Engineer: The target is a DUF6916 domain-containing protein from Rhodospirillales.

Target sequence: MIVHGVDLSKLPLLTVEQFEHAVGRTFLLETVPEPVAVRLDSVRRFPKLSVSLREPFTAFFSSASDVQLLEGLYKATLDGDTTLELYLIPIVAPPGRRCYQAVYN

Starting minibinder: MRRLRRGRYEFEIKRDEDKGVWYATRRDLDTDELEVVAQILVDDDGPQVMANKHLGSAAAELELDDASEEDGADVLEEIIDRRYQ

Folding the sequences together gives this model.
């Protein structure tokens, strides 16, 4: 099913501070047949490289859903208000949980 | 420093001497675009790899149990080799 929606290239980029303030909150991902909820569990900052303009970070998410999201770009809504893009990569998780990361560098 | 050619891409694995960490760049030889695609940090929680969408799945497959800071370049090369042959 093709989702007709917002041009994702125009969605805001959140700062690491904004992600850190959102730890514990739920992001609702536009998926089929129904949305998938993921919780922001933590943020990890990495050292700013001498060749880079900013400090990179990784946001870690989990879901209790049985649905395994594939690696890819998702439109996400935080608290029914802020819409953003999350490029999610599945990572190792305990049984019964699904875990993902989004990397910003 | 290590340099790896994989098709249209050239990777360099370098140490950032100021930060004491290893990182990798990918250059697209057709467009000359260059980006940092991964770094490895070893801290109190052990080895941690940040890898962008170009290497993220390969990095997620790699077990880092015993990696030390000295192993950083080898880890990054393995990640590149898993994704690019």
């Amino acid at each position: 099913m093709i989702v007709h929606g917002v041009d994702l290239s125009k969605l805001p980029l959140l700062t690491v501070e904004q992600f850190e303030h959102a730890v514990g909150r739920t992001f609702l991902l536009e998926t089929v047949p129904e949305p998938v909820a993921v919780r922001l569990d933590s943020v990890r900052r990495f050292p700013k490289l001498s060749v880079s303009l900013r400090e990179p970070f990784t946001a870690f998410f989990s879901s209790a859903s049985d649905v395994q999201l594939l690696e890819g770009l998702y439109k996400a809504t935080l608290d029914g208000d802020t819409t953003l893009e999350l490029y999610l990569i599945p990572i190792v998780a305990p049984p019964g949980r699904r875990c993902y990361q989004a990397v910003y560098n | 420093m290590r340099r790896l050619r994989r098709g249209r891409y050239e990777f360099e694995i370098k140490r950032d001497e100021d930060k004491g960490v290893w990182y990798a760049t990918r250059r697209d030889l057709d467009t000359d675009e260059l980006e940092v695609v991964a770094q490895i940090l070893v801290d109190d929680d052990g080895p941690q790899v940040m890898a962008n969408k170009h290497l993220g799945s390969a990095a997620a497959e790699l077990e880092l149990d015993d990696a030390s800071e000295e192993d950083g370049a080898d880890v990054l090369e393995e990640i590149i080799d898993r994704r690019y042959q």

Analyst: All structures and binding effects discussed here are computed predictions, not measurements.

Engineer: What does A60->G, in the binder's first helix, do?

Analyst: Predicted affinity is higher, so this becomes the parent, the design that further swaps build on. Alanine only grazes target P90, I91 and V92, whereas glycine makes a backbone-to-backbone hydrogen bond with V92. Binder N52 also gains contacts with target V103 and N105. Removing the methyl may let the helix settle closer.

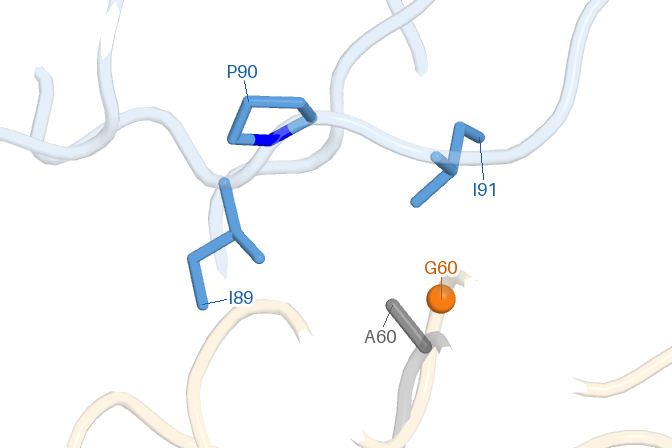
A60->G near target I89, P90 and I91, with the old side chain gray, the new residue orange and the target blue. Here and below, any dashes link polar atoms that lie close in one sampled model; some don't hold up in repeat predictions, and the text doesn't count them.

Engineer: And Q39->K, on strand 4?

Analyst: Predicted affinity is much lower. Glutamine lies against target F46 and L49 and hydrogen-bonds to the P47 backbone. Lysine yields no reliable pose, so I can only infer that this largely nonpolar site suits a neutral amide better.

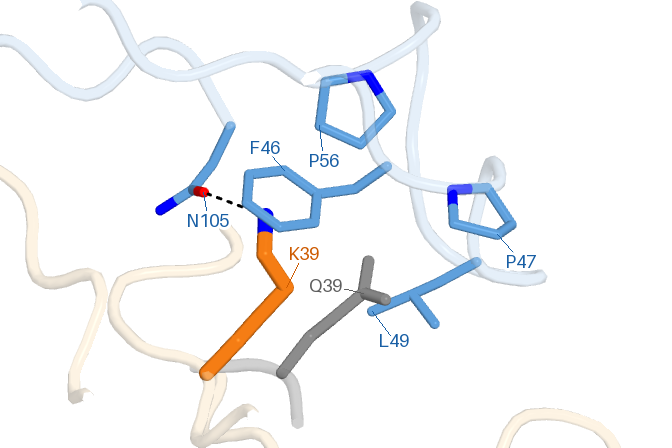
Q39->K with target F46, P47, L49, P56 and N105.

Engineer: What about N52->Q + K53->E, in the loop after strand 5?

Analyst: The pair has far lower predicted affinity. In the parent, N52 touches target V103 and hydrogen-bonds to N105, while K53 rests on target Y87. The variant cannot be placed confidently, and this round cannot separate the swaps.

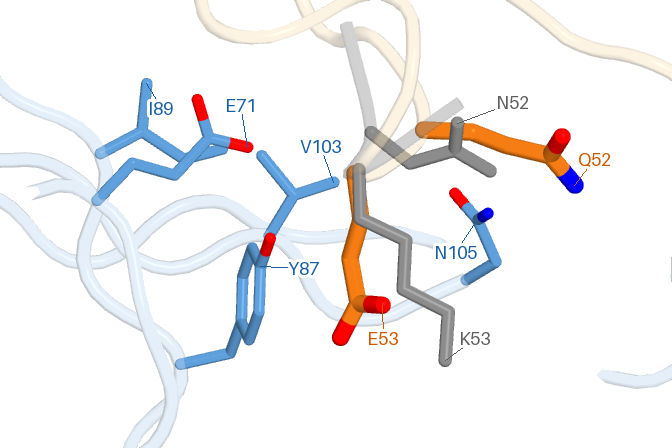
N52->Q + K53->E with target E71, Y87, I89, V103 and N105.

Engineer: How does Q39->F + M50->H fare, on strands 4 and 5?

Analyst: Predicted affinity is lower. Phenylalanine keeps contact with target F46 but cannot make glutamine's bond to the P47 backbone. Histidine also keeps F46, but trades methionine's contacts with target P56, V103 and N105 for T58 and F60. Its new hydrogen bond to T58 apparently does not cover the combined losses.

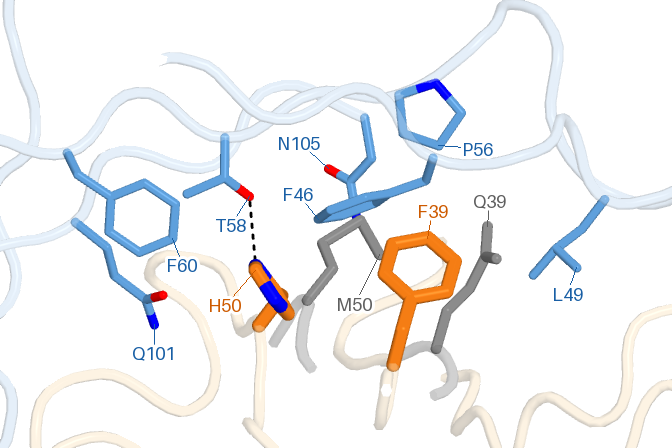
Q39->F + M50->H among target F46, L49, P56, T58, F60, Q101 and N105.

Engineer: Take D16->S + E63->N, on strand 2 and in a loop.

Analyst: That lowers predicted affinity. Aspartate sits against target L49, which the shorter serine hardly reaches, and binder K19 loses its contacts with target P47 and K48. Position 63 has no consistent contact either way, which points toward position 16 without isolating it.

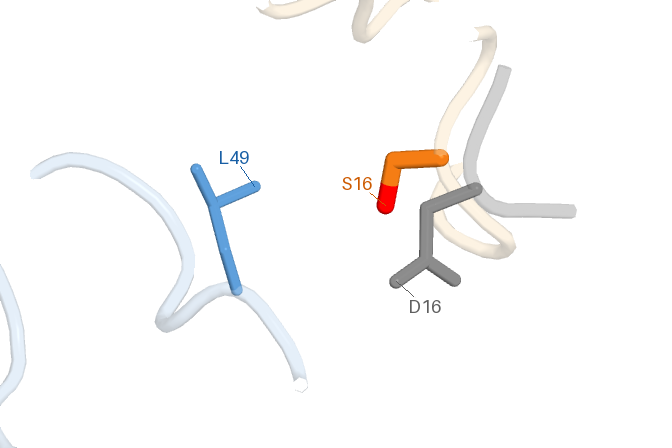
D16->S beside target L49.

Engineer: What happens with A51->D, on strand 5?

Analyst: Predicted affinity is far lower, with no dependable pose. Alanine just brushes target I89, Q101 and V103. A larger, charged group there would probably have to shed water with little compensation.

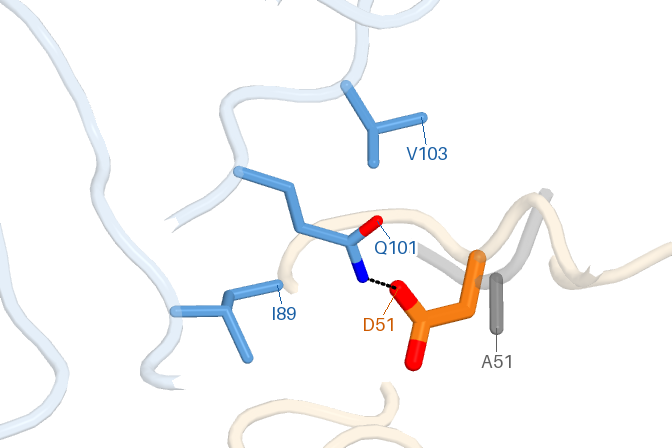
A51->D with target I89, Q101 and V103.

Engineer: And E61->R, in the first helix?

Analyst: Predicted affinity is essentially unchanged, and the parent stays. Glutamate has no lasting contact and arginine only skims target V92, so charge seems to matter little here.

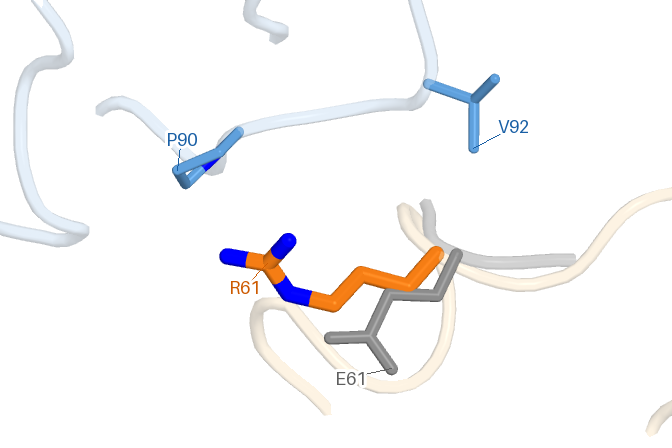
E61->R near target P90 and V92.

Engineer: What does N52->Q do alone?

Analyst: It gives much lower predicted affinity. Glutamine still hydrogen-bonds to target N105 but leaves V103. The backbone bonds from binder V36 to target N105 and binder S57 to target E71 also disappear. One extra methylene may be enough to shift the surrounding interface.

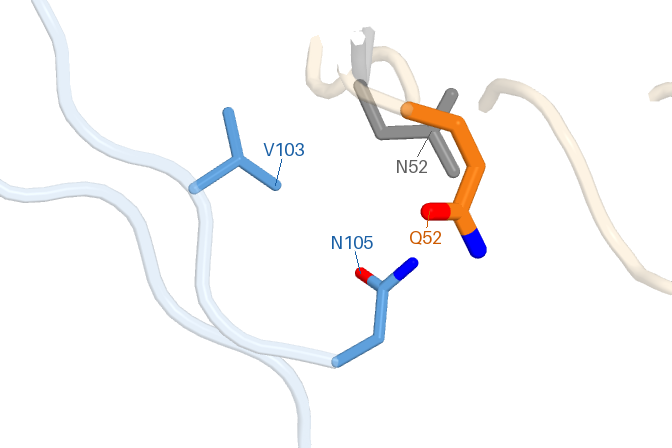
N52->Q beside target V103 and N105.

Engineer: How about L41->W + E61->Y, on strand 4 and the first helix?

Analyst: Predicted affinity is higher, and both swaps enter the parent. Leucine touches target F46, while tryptophan covers both F46 and P47. Binder D16 also exchanges its contact with target L49 for hydrogen bonds to S50. Tyrosine finds no steady partner, so the broad indole ring is the likelier contributor, though neither swap is tested alone.

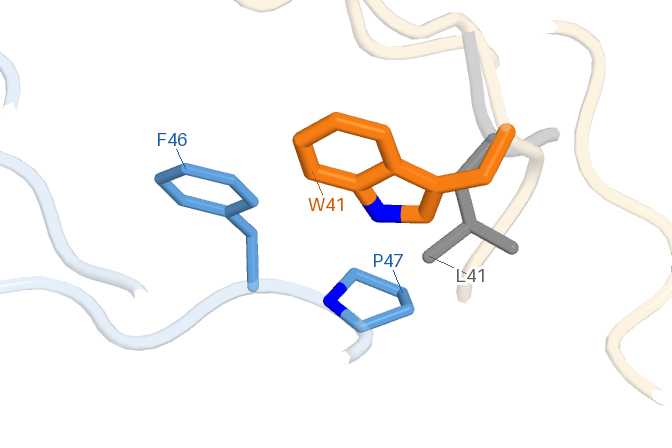
L41->W with target F46 and P47, the old binder laid onto the new pose.

Engineer: On that parent, what does Q39->Y + K53->I give?

Analyst: Far lower predicted affinity. Tyrosine removes the amide that bonds to the target's P47 backbone, and isoleucine replaces the flexible chain on target Y87 with a branched one. Without a trustworthy pose, either could be responsible.

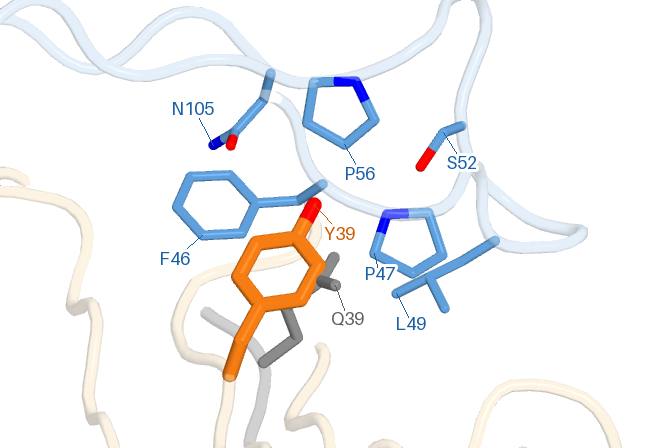
Q39->Y with target F46, P47, L49, S52, P56 and N105.

Engineer: And K53->D by itself?

Analyst: Predicted affinity is much lower, and the binder's placement is uncertain. Lysine's long hydrocarbon stem can lie along target Y87. Aspartate is probably too short to do so, and brings a negative charge close to the ring.

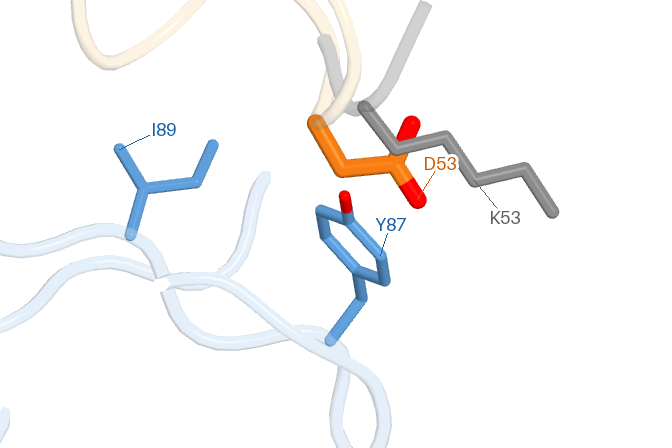
K53->D beside target Y87 and I89.

Engineer: What comes of D16->V + Q39->L?

Analyst: Predicted affinity falls a long way. Valine gives up both of aspartate's hydrogen bonds to target S50 and only grazes L49. Leucine stays on target F46 but loses L49 and the bond to the P47 backbone. The salt bridge from binder R83 to target E71 goes too. This target loop seems to need polar partners as well as nonpolar cover, though the swaps' shares are unknown.

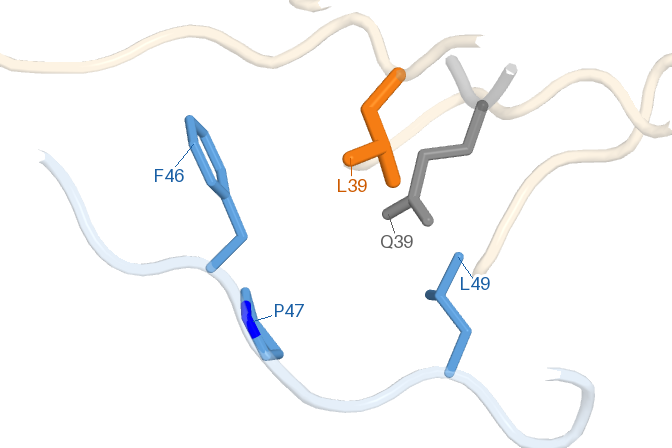
Q39->L with target F46, P47 and L49.

Engineer: What about Q48->L + K53->S?

Analyst: This round has much lower predicted affinity and no convincing pose. Leucine on strand 5 cannot reproduce glutamine's hydrogen bond to target R44, and serine offers little surface for target Y87. Both losses may count.

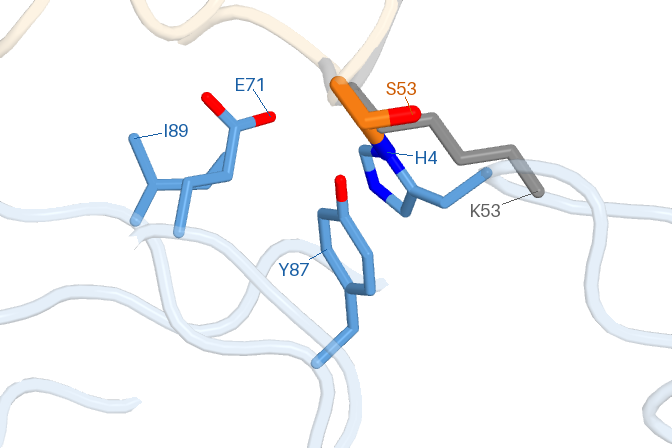
K53->S with target H4, E71, Y87 and I89.

Engineer: And W41->F + K53->E?

Analyst: Predicted affinity is lower. Phenylalanine still meets target F46 and P47, and glutamate still rests on target Y87, so the contacts do not explain the drop. The smaller ring, the reversed charge or both could be the cause.

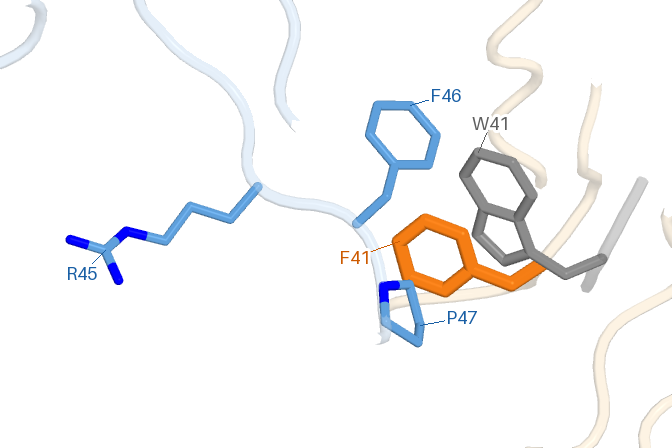
W41->F beside target R45, F46 and P47.

Engineer: How does D16->V + D43->L do?

Analyst: Its predicted affinity is far lower. Valine loses the bonds to target S50 and finds no stable replacement. On strand 4, leucine forfeits aspartate's salt bridge with target R44 and only skims R44 and F46. Binder V36 also loses its backbone bond to target N105. Each swap removes a polar anchor, so either may matter.

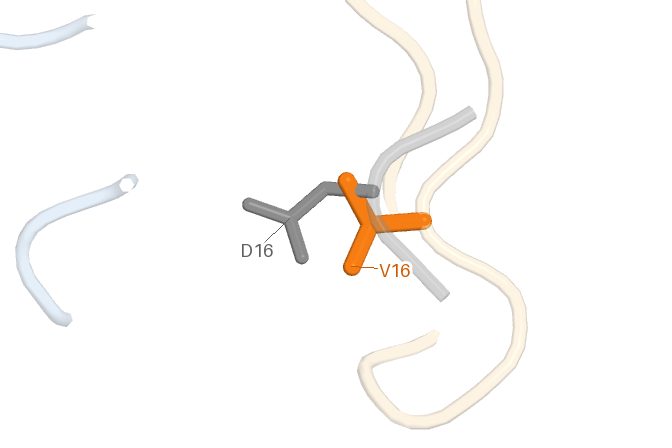
D16->V, with the old binder laid onto the new pose and no target residue close enough to draw.

Engineer: What about V36->F, on strand 4?

Analyst: Predicted affinity is much lower. Valine sits against target L49 while its backbone hydrogen-bonds to target N105. The ring may be too bulky for that close approach, but there is no reliable pose to check.

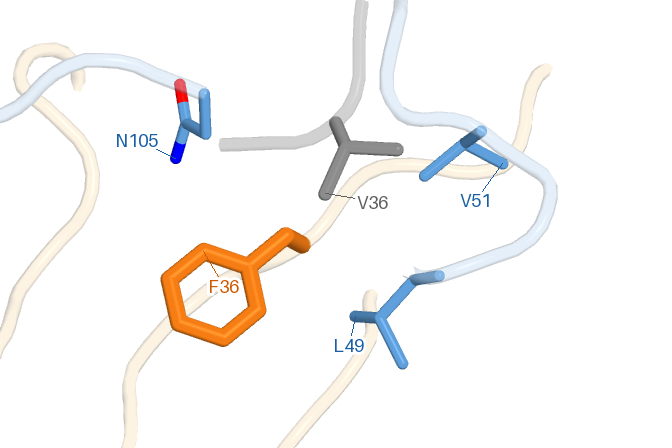
V36->F with target L49, V51 and N105.

Engineer: And D43->Y + Q48->T?

Analyst: Together they give far lower predicted affinity. Both parent residues engage target R44, aspartate by a salt bridge and glutamine by a hydrogen bond. Their replacements lean on target F46 instead, and binder D16 loses its bonds to target S50. More packing on F46 appears to be a poor trade for those polar links.

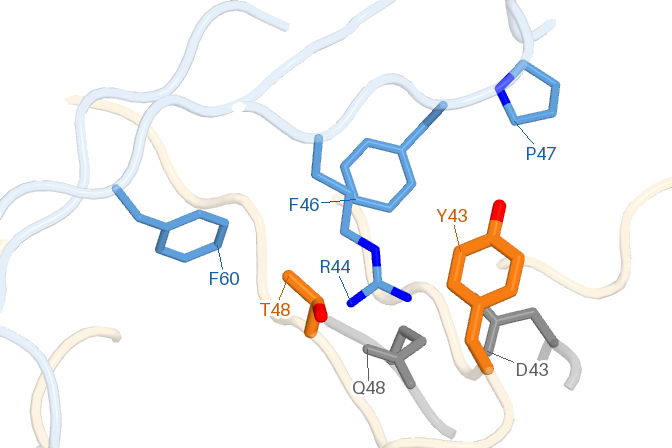
D43->Y + Q48->T with target R44, F46, P47 and F60.

Engineer: Which design comes out best overall?

Analyst: The one carrying A60->G + L41->W + E61->Y, with higher predicted affinity than the start and a confidently modelled interface.

Final sequence: MRRLRRGRYEFEIKRDEDKGVWYATRRDLDTDELEVVAQIWVDDDGPQVMANKHLGSAAGYLELDDASEEDGADVLEEIIDRRYQ

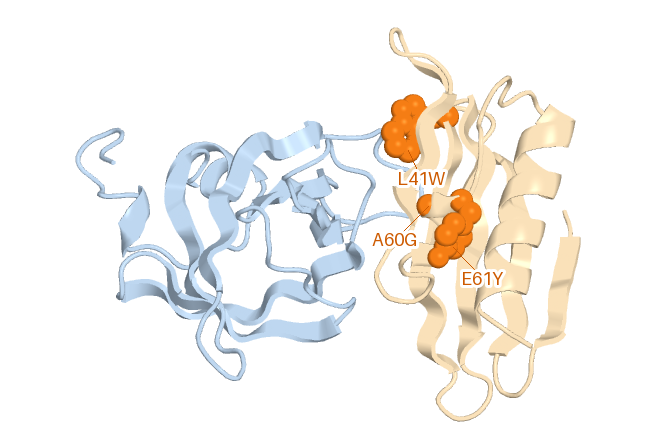
The final complex, with the target pale blue, the binder pale orange and the changes L41->W, A60->G and E61->Y as orange spheres.

Engineer: So what does this target want from a binder?

Analyst: The predictions favor nonpolar cover for the target loop around F46, P47 and L49, supplied by binder W41, M50, V21, Y23 and a compact V36. They also favor polar anchors around it: binder Q39 for the target's P47 backbone, binder D16 for target S50, and binder D43, D45 and Q48 for target R44.

Further along the binder, they prefer a small, uncharged residue at 51, asparagine at 52 against target V103 and N105, lysine at 53 on target Y87, and glycine over alanine at 60. Binder S57 and R83 hold target E71, while position 61 looks tolerant. They argue against replacing the polar anchors with hydrophobic groups, adding bulk at 36 or 52, and putting negative charge at 51 or 53.